Scientist: The target is an HTH iclR-type domain-containing protein from Gammaproteobacteria: MPNSSANLKKHGSQLNHSLIEGINVLQGLASFERPVGCRELARFLELDTTRVNRLLRTLDFIGLVRKNDDRKYVTGPAMLVLAAQGLCASGVTTKAIKPLEELRKYGLVVAMGVLWHDKVTYLYHSLPDMGEESPLGRLGYFPATECGTGISLLSDLEDDEVRVLYQDRDIPGFPEGVESLLTALNQYRKQGYVKMQTHYKTHLPHHSVTIAVNVKGNMHSAIALSGWIPEEATDELVTLLKNKAKEIE

The starting nanobody, numbered sequentially along its chain, is: QVQLVESGGGLVQAGGSLRLSCAASGFTYKITQMWWYRQAPGKEREWVAAIFVEAGAAWYADSVKGRFTISRDNAKNTVYLQMNSLKPEDTAVYYCNVVTAVRGGEGEDYWGQGTQVTVSA

Predicted complex (target, then binder):
């Protein structure tokens, strides 16, 4: 039997914790989507206000945050520069958009998500009728366990990684805990795609479901179709998604 | 005013064919999917076929694969169900169901009133 304590990497105990806290402050600030004062952010993060103030000043110096006229913080211009460079390096702007746009003709939700800790951000998210809205501007930050792209991405992690990720935390959609989540992930690992029921406010006989697959390669992401799908269409739509994932990879 | 009108039902001998139509009118929102269901006496309503309108992709229940074909006339906003090699167990009321996209939200669906298909032995 493997000794899990002996398998733990020493990297965790030797990591630069000030850098980790600085990134956590930056991510926490960004999640408000509005200007936020230091004291409010410190309460949200459950951190000492003096420490958060020092981290915010460092991030401001770097350009990742900016203090506005009301002495509150917003994300700064370096955020946009790093994001644009990341999108270019990942191939999203050159590889992903066209395959995802081609999926819209099925009249389903089309999504591409990336996993950060226990949350998913959509890089692409379209609804069947968006008018002039762009799928690229429909970002968000959602529990990975409540969306098909999130479940698909979690299924690529090792069981121990998932246990660490959700240690001592509520798991949205899995009130019985992490072992019930791992049971579901193992099923999806075996079948090679995610299919999960989506809750829509309808009393009709057909179901809304999400089908998701991972996109392999340099950017670890997942793509999904969601909506009203006949059961017999599952195999064809899974094949379609896997083919589109290969075009993006 | 939203209307779904099925037509083309009737009495036919086993082995025969019928073509059902579902004409959709009065819809404000884009129609994304069109479905056929059927309900035999004393049975629950069951799915028969679906078409994803823009893609033209169609799916069928196992009981009708190879015998039924769903198609759409974009110009008329009408969905057809071509039923070949009909069997007595195909006897049912056939219903059209249409799914729309709502701007920025979940879709809604609409039902027709049904058309009777009777297949005699």

All structures and binding outcomes here are computational estimates, and none has been measured.

With A55S+T100V, does the binder become less sticky toward the target?

Colleague: No, it is predicted to become stickier, so this mutant becomes the reference. In CDR2, S55 lies against target K105 and Y106 and keeps alanine's backbone hydrogen bond to K105. CDR3 position 100 makes no lasting contact either way. Binder E106 gains contact with target V109 and a hydrogen bond to S226, so the benefit may be indirect.

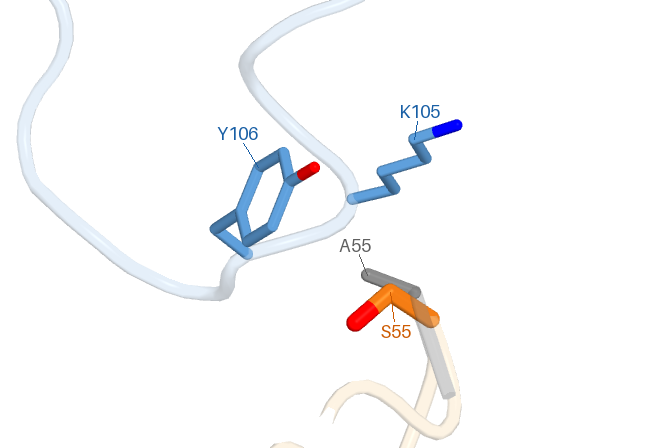
A55S beside target K105 and Y106, with the old side chain gray, the new one orange and target residues blue. Here and below, any dashes link polar atoms that lie close in one sampled model; some don't hold up in repeat predictions, and the text doesn't count them.

Scientist: Does T32I+W35A+G107D lose or gain affinity relative to the reference?

Colleague: It loses a great deal of predicted affinity and has no reliable pose. In the reference's CDR1, T32 touches target G107 and W35 covers target W228 and P230, while the binder's own G107, in CDR3, grazes W228. Removing the large W35 ring plausibly leaves a gap, though the other swaps may contribute.

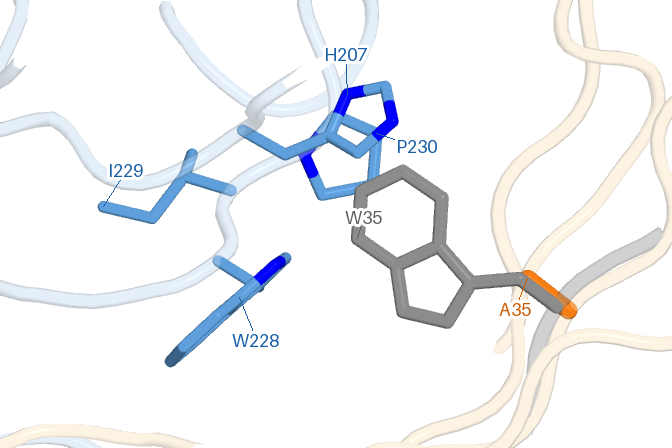
W35A laid onto the reference pose, near target W228, I229 and P230.

Scientist: Will A50F+W59A+E106M let the binder engage the target more strongly?

Colleague: No, less strongly, by prediction. In CDR2, W59 rests against target E232, A233 and E236 and hydrogen-bonds to E236, whereas alanine only brushes E236. Position 50 goes from skimming target P230 to meeting E232 and A233. M106 trades target V109 and hydrogen bonds to S208 and S226 for Y200. The pose shifts, pulling binder W47 and F52 off P230, so the new ring seems a poor substitute for the lost one.

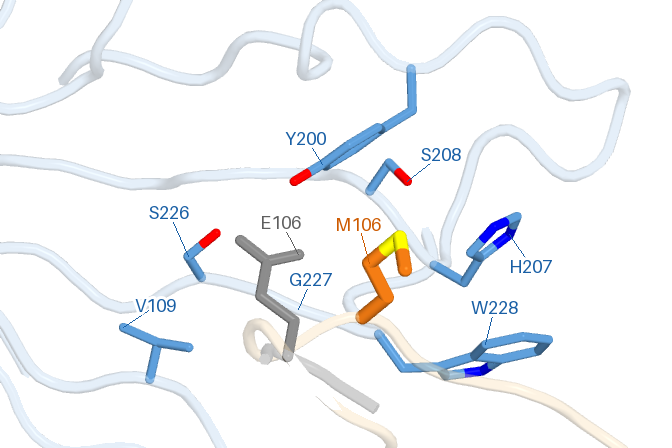
E106M among target V109, Y200, S208 and S226.

Scientist: Which direction does binding move with W35Y+F52Y+S55K?

Colleague: Sharply downward in the prediction, with no dependable pose. In the reference, F52 in CDR2 nestles among target Y106, L108 and P230, and W35 shares that proline. Tyrosines bring hydroxyls to this largely nonpolar patch, and K55 would put a positive charge near target K105. Any of these could hurt.

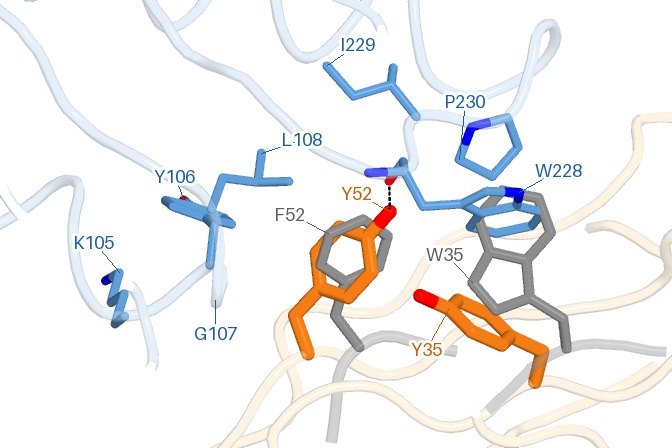
F52Y and W35Y near target Y106, L108, W228 and P230.

Scientist: Does R103F+D109L impair binding?

Colleague: Yes, predicted binding is badly impaired. In CDR3, R103 skims target D129, M130 and G131, while phenylalanine finds no regular partner. L109 keeps aspartate's contact with target W228 and adds H206, and binder E106 leaves target V109. Losing two charged, water-friendly side chains may matter, but the contacts don't explain so large a drop.

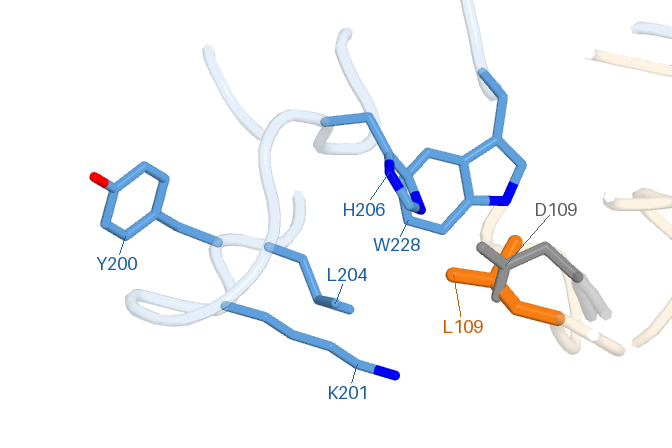
D109L near target H206 and W228.

Scientist: Does W35N+R103L make the binder less sticky?

Colleague: Yes, the prediction is less sticky. N35 still reaches target W228 but loses P230, and L103 settles against target D129 and M130. Binder V99 and D109 pick up target L204, while binder E106 loses V109. Those added contacts may not make up for tryptophan's broad face on the proline.

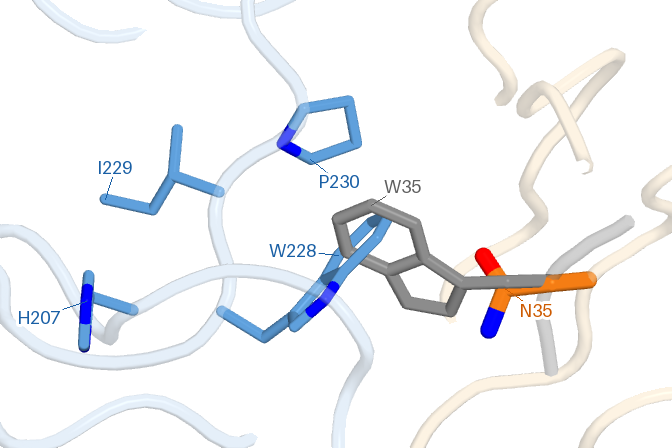
W35N near target W228 and P230.

Scientist: Is affinity lost or gained with F52I+R103W+E106V?

Colleague: Much of the predicted affinity is lost, and the pose is uncertain. Isoleucine removes the flat ring lying among target Y106, L108 and P230. Valine cannot make glutamate's hydrogen bonds to target S208 and S226, and tryptophan adds bulk where R103 only skirted the target. Their effects can't be separated.

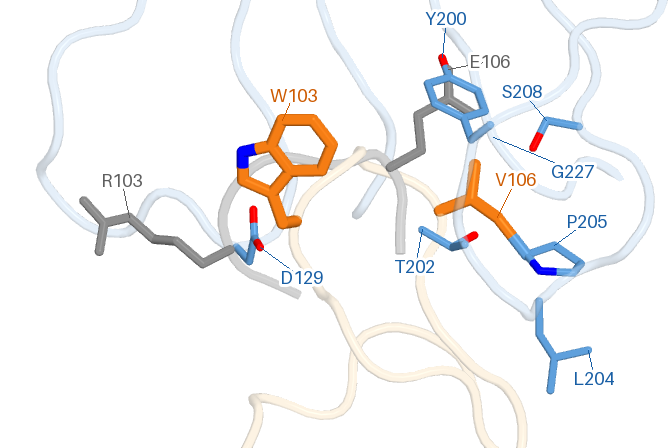
E106V and R103W, with target D129, Y200 and S208.

Scientist: Will F52D+E54Y+G107P give stronger engagement?

Colleague: No, the expected engagement is far weaker, with no trustworthy pose. Aspartate would bring a charge into F52's nonpolar site. Tyrosine removes the CDR2 acid that lies against target K105, and proline restricts the CDR3 backbone near target W228. Each is a plausible cost.

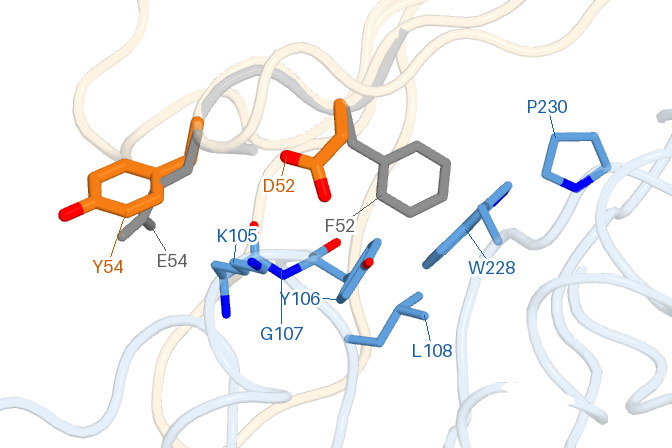
E54Y and F52D laid onto the reference pose, near target K105, Y106, L108 and P230.

Scientist: Which way does G107R+E108D move binding?

Colleague: Steeply downward, as modelled, and no pose is convincing. Both original CDR3 residues make only glancing contact with target W228. Arginine may fit poorly there, or the pair may reshape the loop, but such light contacts don't establish a cause.

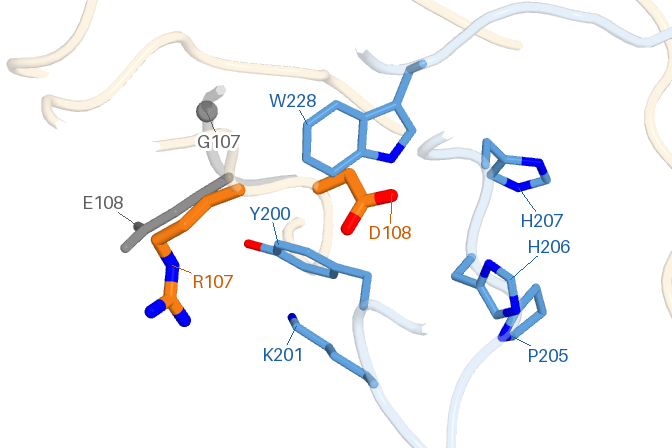
E108D and G107R laid onto the reference pose, near target Y200, H206 and W228.

Scientist: Is binding impaired by A50P+F52R+E108Q?

Colleague: Yes, severely in the prediction, which settles on no clear pose. Arginine puts a charge where F52 meets target Y106, L108 and P230. Proline could distort the strand at position 50, close to P230, and Q108 removes a charge at the edge of target W228.

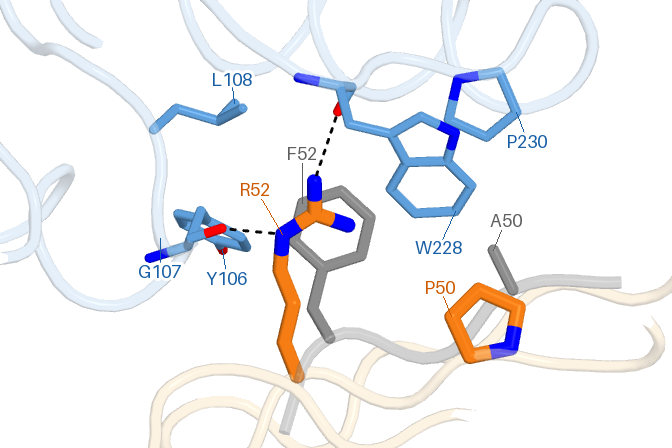
F52R and A50P near target Y106, L108 and P230.

Scientist: With M34R+E106N+G107Q, does the binder become less sticky?

Colleague: No, it is computed to be stickier, and it becomes the reference, carrying S55 and V100 along. Where glycine only grazed target W228, Q107 lies against it and hydrogen-bonds to its backbone. N106 gives up glutamate's contacts with target V109, S208 and S226, and binder W35 loses W228. CDR1 position 34 has no persistent contact before or after. Glutamine is the likeliest contributor, since its amide suits an available backbone group, but it isn't tested alone.

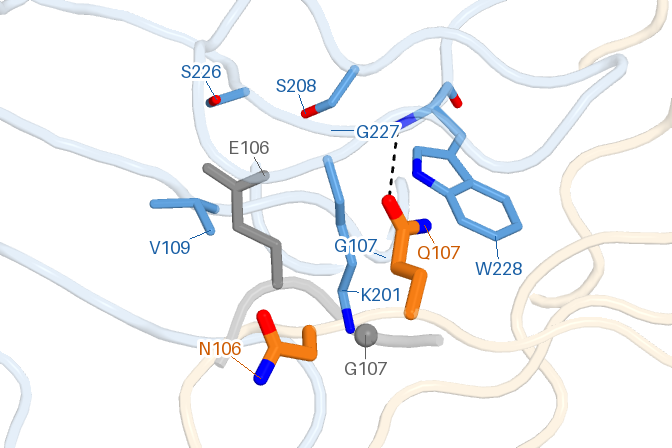
E106N and G107Q near target V109, S208, S226 and W228.

Scientist: Does S55R+W59F lose or gain affinity against that reference?

Colleague: It loses heavily in predicted affinity. R55 stays against target K105 and Y106, with a backbone hydrogen bond to K105. F59 touches target A233, E236 and L237 but leaves E232, and it lacks the ring NH to hydrogen-bond with E236. Despite new contacts elsewhere, binder N97 loses its hydrogen bond to target H206, and framework W111 leaves P205. The disturbance seems to spread across the interface.

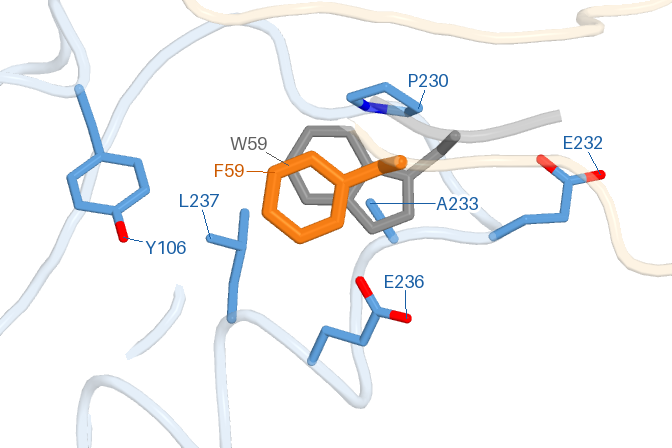
W59F near target E232, A233, E236 and L237.

Scientist: Will N97Y+Q107L let the binder engage more strongly?

Colleague: No, far less strongly by prediction, and without a credible pose. In the reference, these CDR3 amides hydrogen-bond to target H206 and the W228 backbone, respectively. Leucine's side chain cannot form such a bond, and tyrosine may be too large for asparagine's place.

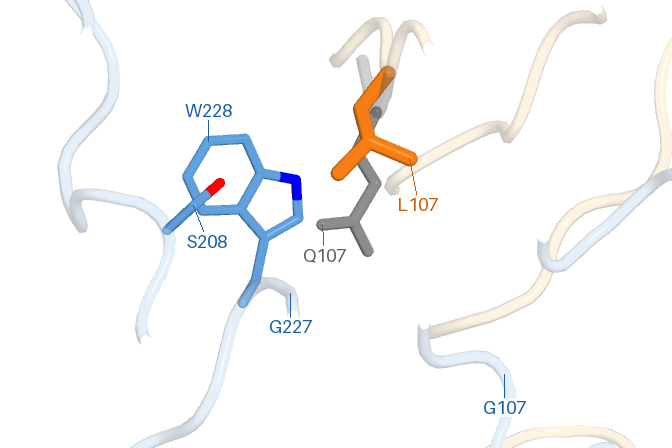
Q107L near target G227 and W228.

Scientist: Where does binding go with F52Y+Q107Y?

Colleague: Far downward in the model. Y52 keeps phenylalanine's contacts and adds a hydrogen bond to the target W228 backbone. Y107 gives up its own bond there, bonds to the backbone of target G107 and V109, and touches P128, Y200 and W228. Meanwhile, binder N97 and D109 lose target H206, and W111 loses P205. The new bonds may come at the expense of that loop.

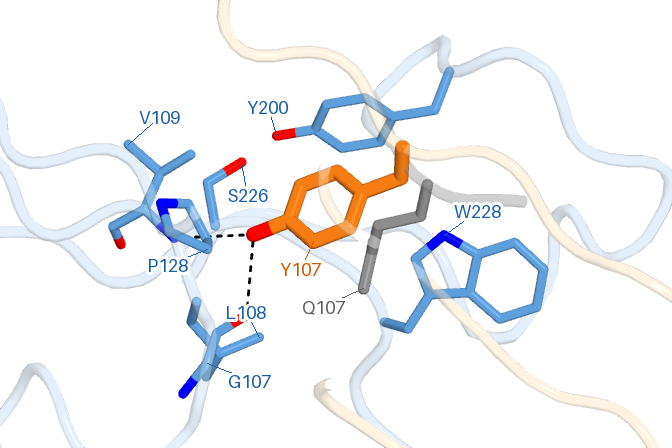
Q107Y among target G107, V109, P128, Y200 and W228.

Scientist: Does F52Y+A58E impair binding?

Colleague: Yes, predicted binding is greatly impaired. Y52 again keeps its neighbors and bonds to the target W228 backbone, while CDR2 position 58 has no lasting contact in either form. Binder W35 gains W228, but it and N97 lose target H206, and framework Y37 loses P205. Since both posed Y52 mutants loosen this loop, the hydroxyl may shift how the binder sits, though E58 could also contribute.

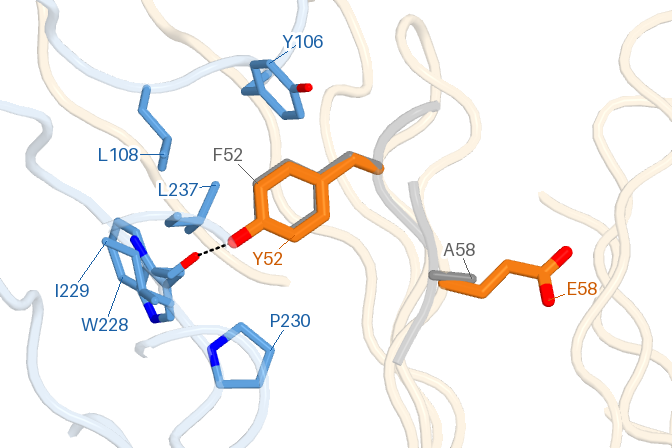
F52Y and A58E, with target Y106, L108, W228 and P230.

Scientist: Does K30I+W59R+G104L leave the binder less sticky?

Colleague: Yes, much less sticky in the prediction, with the pose unresolved. K30 in CDR1 and G104 in CDR3 only brush target P128 and L127, respectively, so W59 is the main contact replaced. Arginine might seem to suit target E232 and E236, but it probably can't reproduce tryptophan's broad fit against that helix.

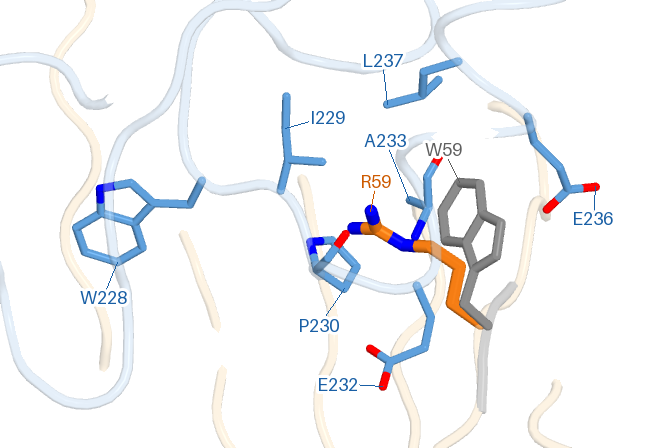
W59R laid onto the reference pose, near target E232, A233 and E236.

Scientist: Does F52Y+S55D+G105L lose or gain affinity?

Colleague: It suffers a large predicted loss, and no pose is dependable. The hydroxyl returns at position 52, and aspartate replaces the serine against target K105 and Y106. Leucine may crowd CDR3 where G105 passes close to target V109, L127 and P128. Any attraction between D55 and K105 is apparently not enough.

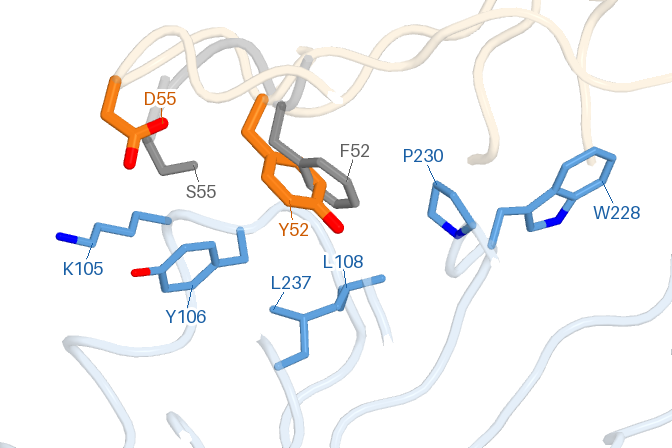
F52Y and S55D near target K105, Y106, L108 and P230.

Scientist: Which design is best overall?

Colleague: The one carrying M34R+A55S+T100V+E106N+G107Q. Its predicted binding is far better than the start's, and its modelled interface is moderately confident. Its sequence is: QVQLVESGGGLVQAGGSLRLSCAASGFTYKITQRWWYRQAPGKEREWVAAIFVESGAAWYADSVKGRFTISRDNAKNTVYLQMNSLKPEDTAVYYCNVVVAVRGGNQEDYWGQGTQVTVSA

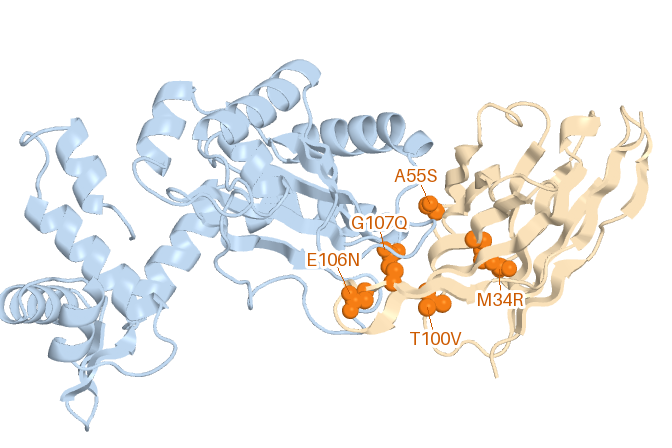
The final complex, with the target pale blue, the binder pale orange and side chains that differ from the start as orange spheres.

Scientist: So what does this target want from a binder?

Colleague: The predictions favor aromatic rings around target P230, supplied by binder W35, W47 and F52. Phenylalanine at 52 also meets target Y106 and L108, and tryptophan at 59 combines a broad face with a hydrogen bond to target E236. They favor a small residue at binder 55, beside target K105, and polar partners for the target W228 backbone, here Q33 and Q107. They also favor holding the target's P205 and H206 loop, with binder Y37 and W111 against the proline and N97 and D109 hydrogen-bonded to the histidine.

The predictions argue against shrinking W35 or W59, replacing F52 even with tyrosine, charging position 55, or gaining contacts at the cost of that loop. Every mutant combines swaps, so these preferences for single positions remain inferences.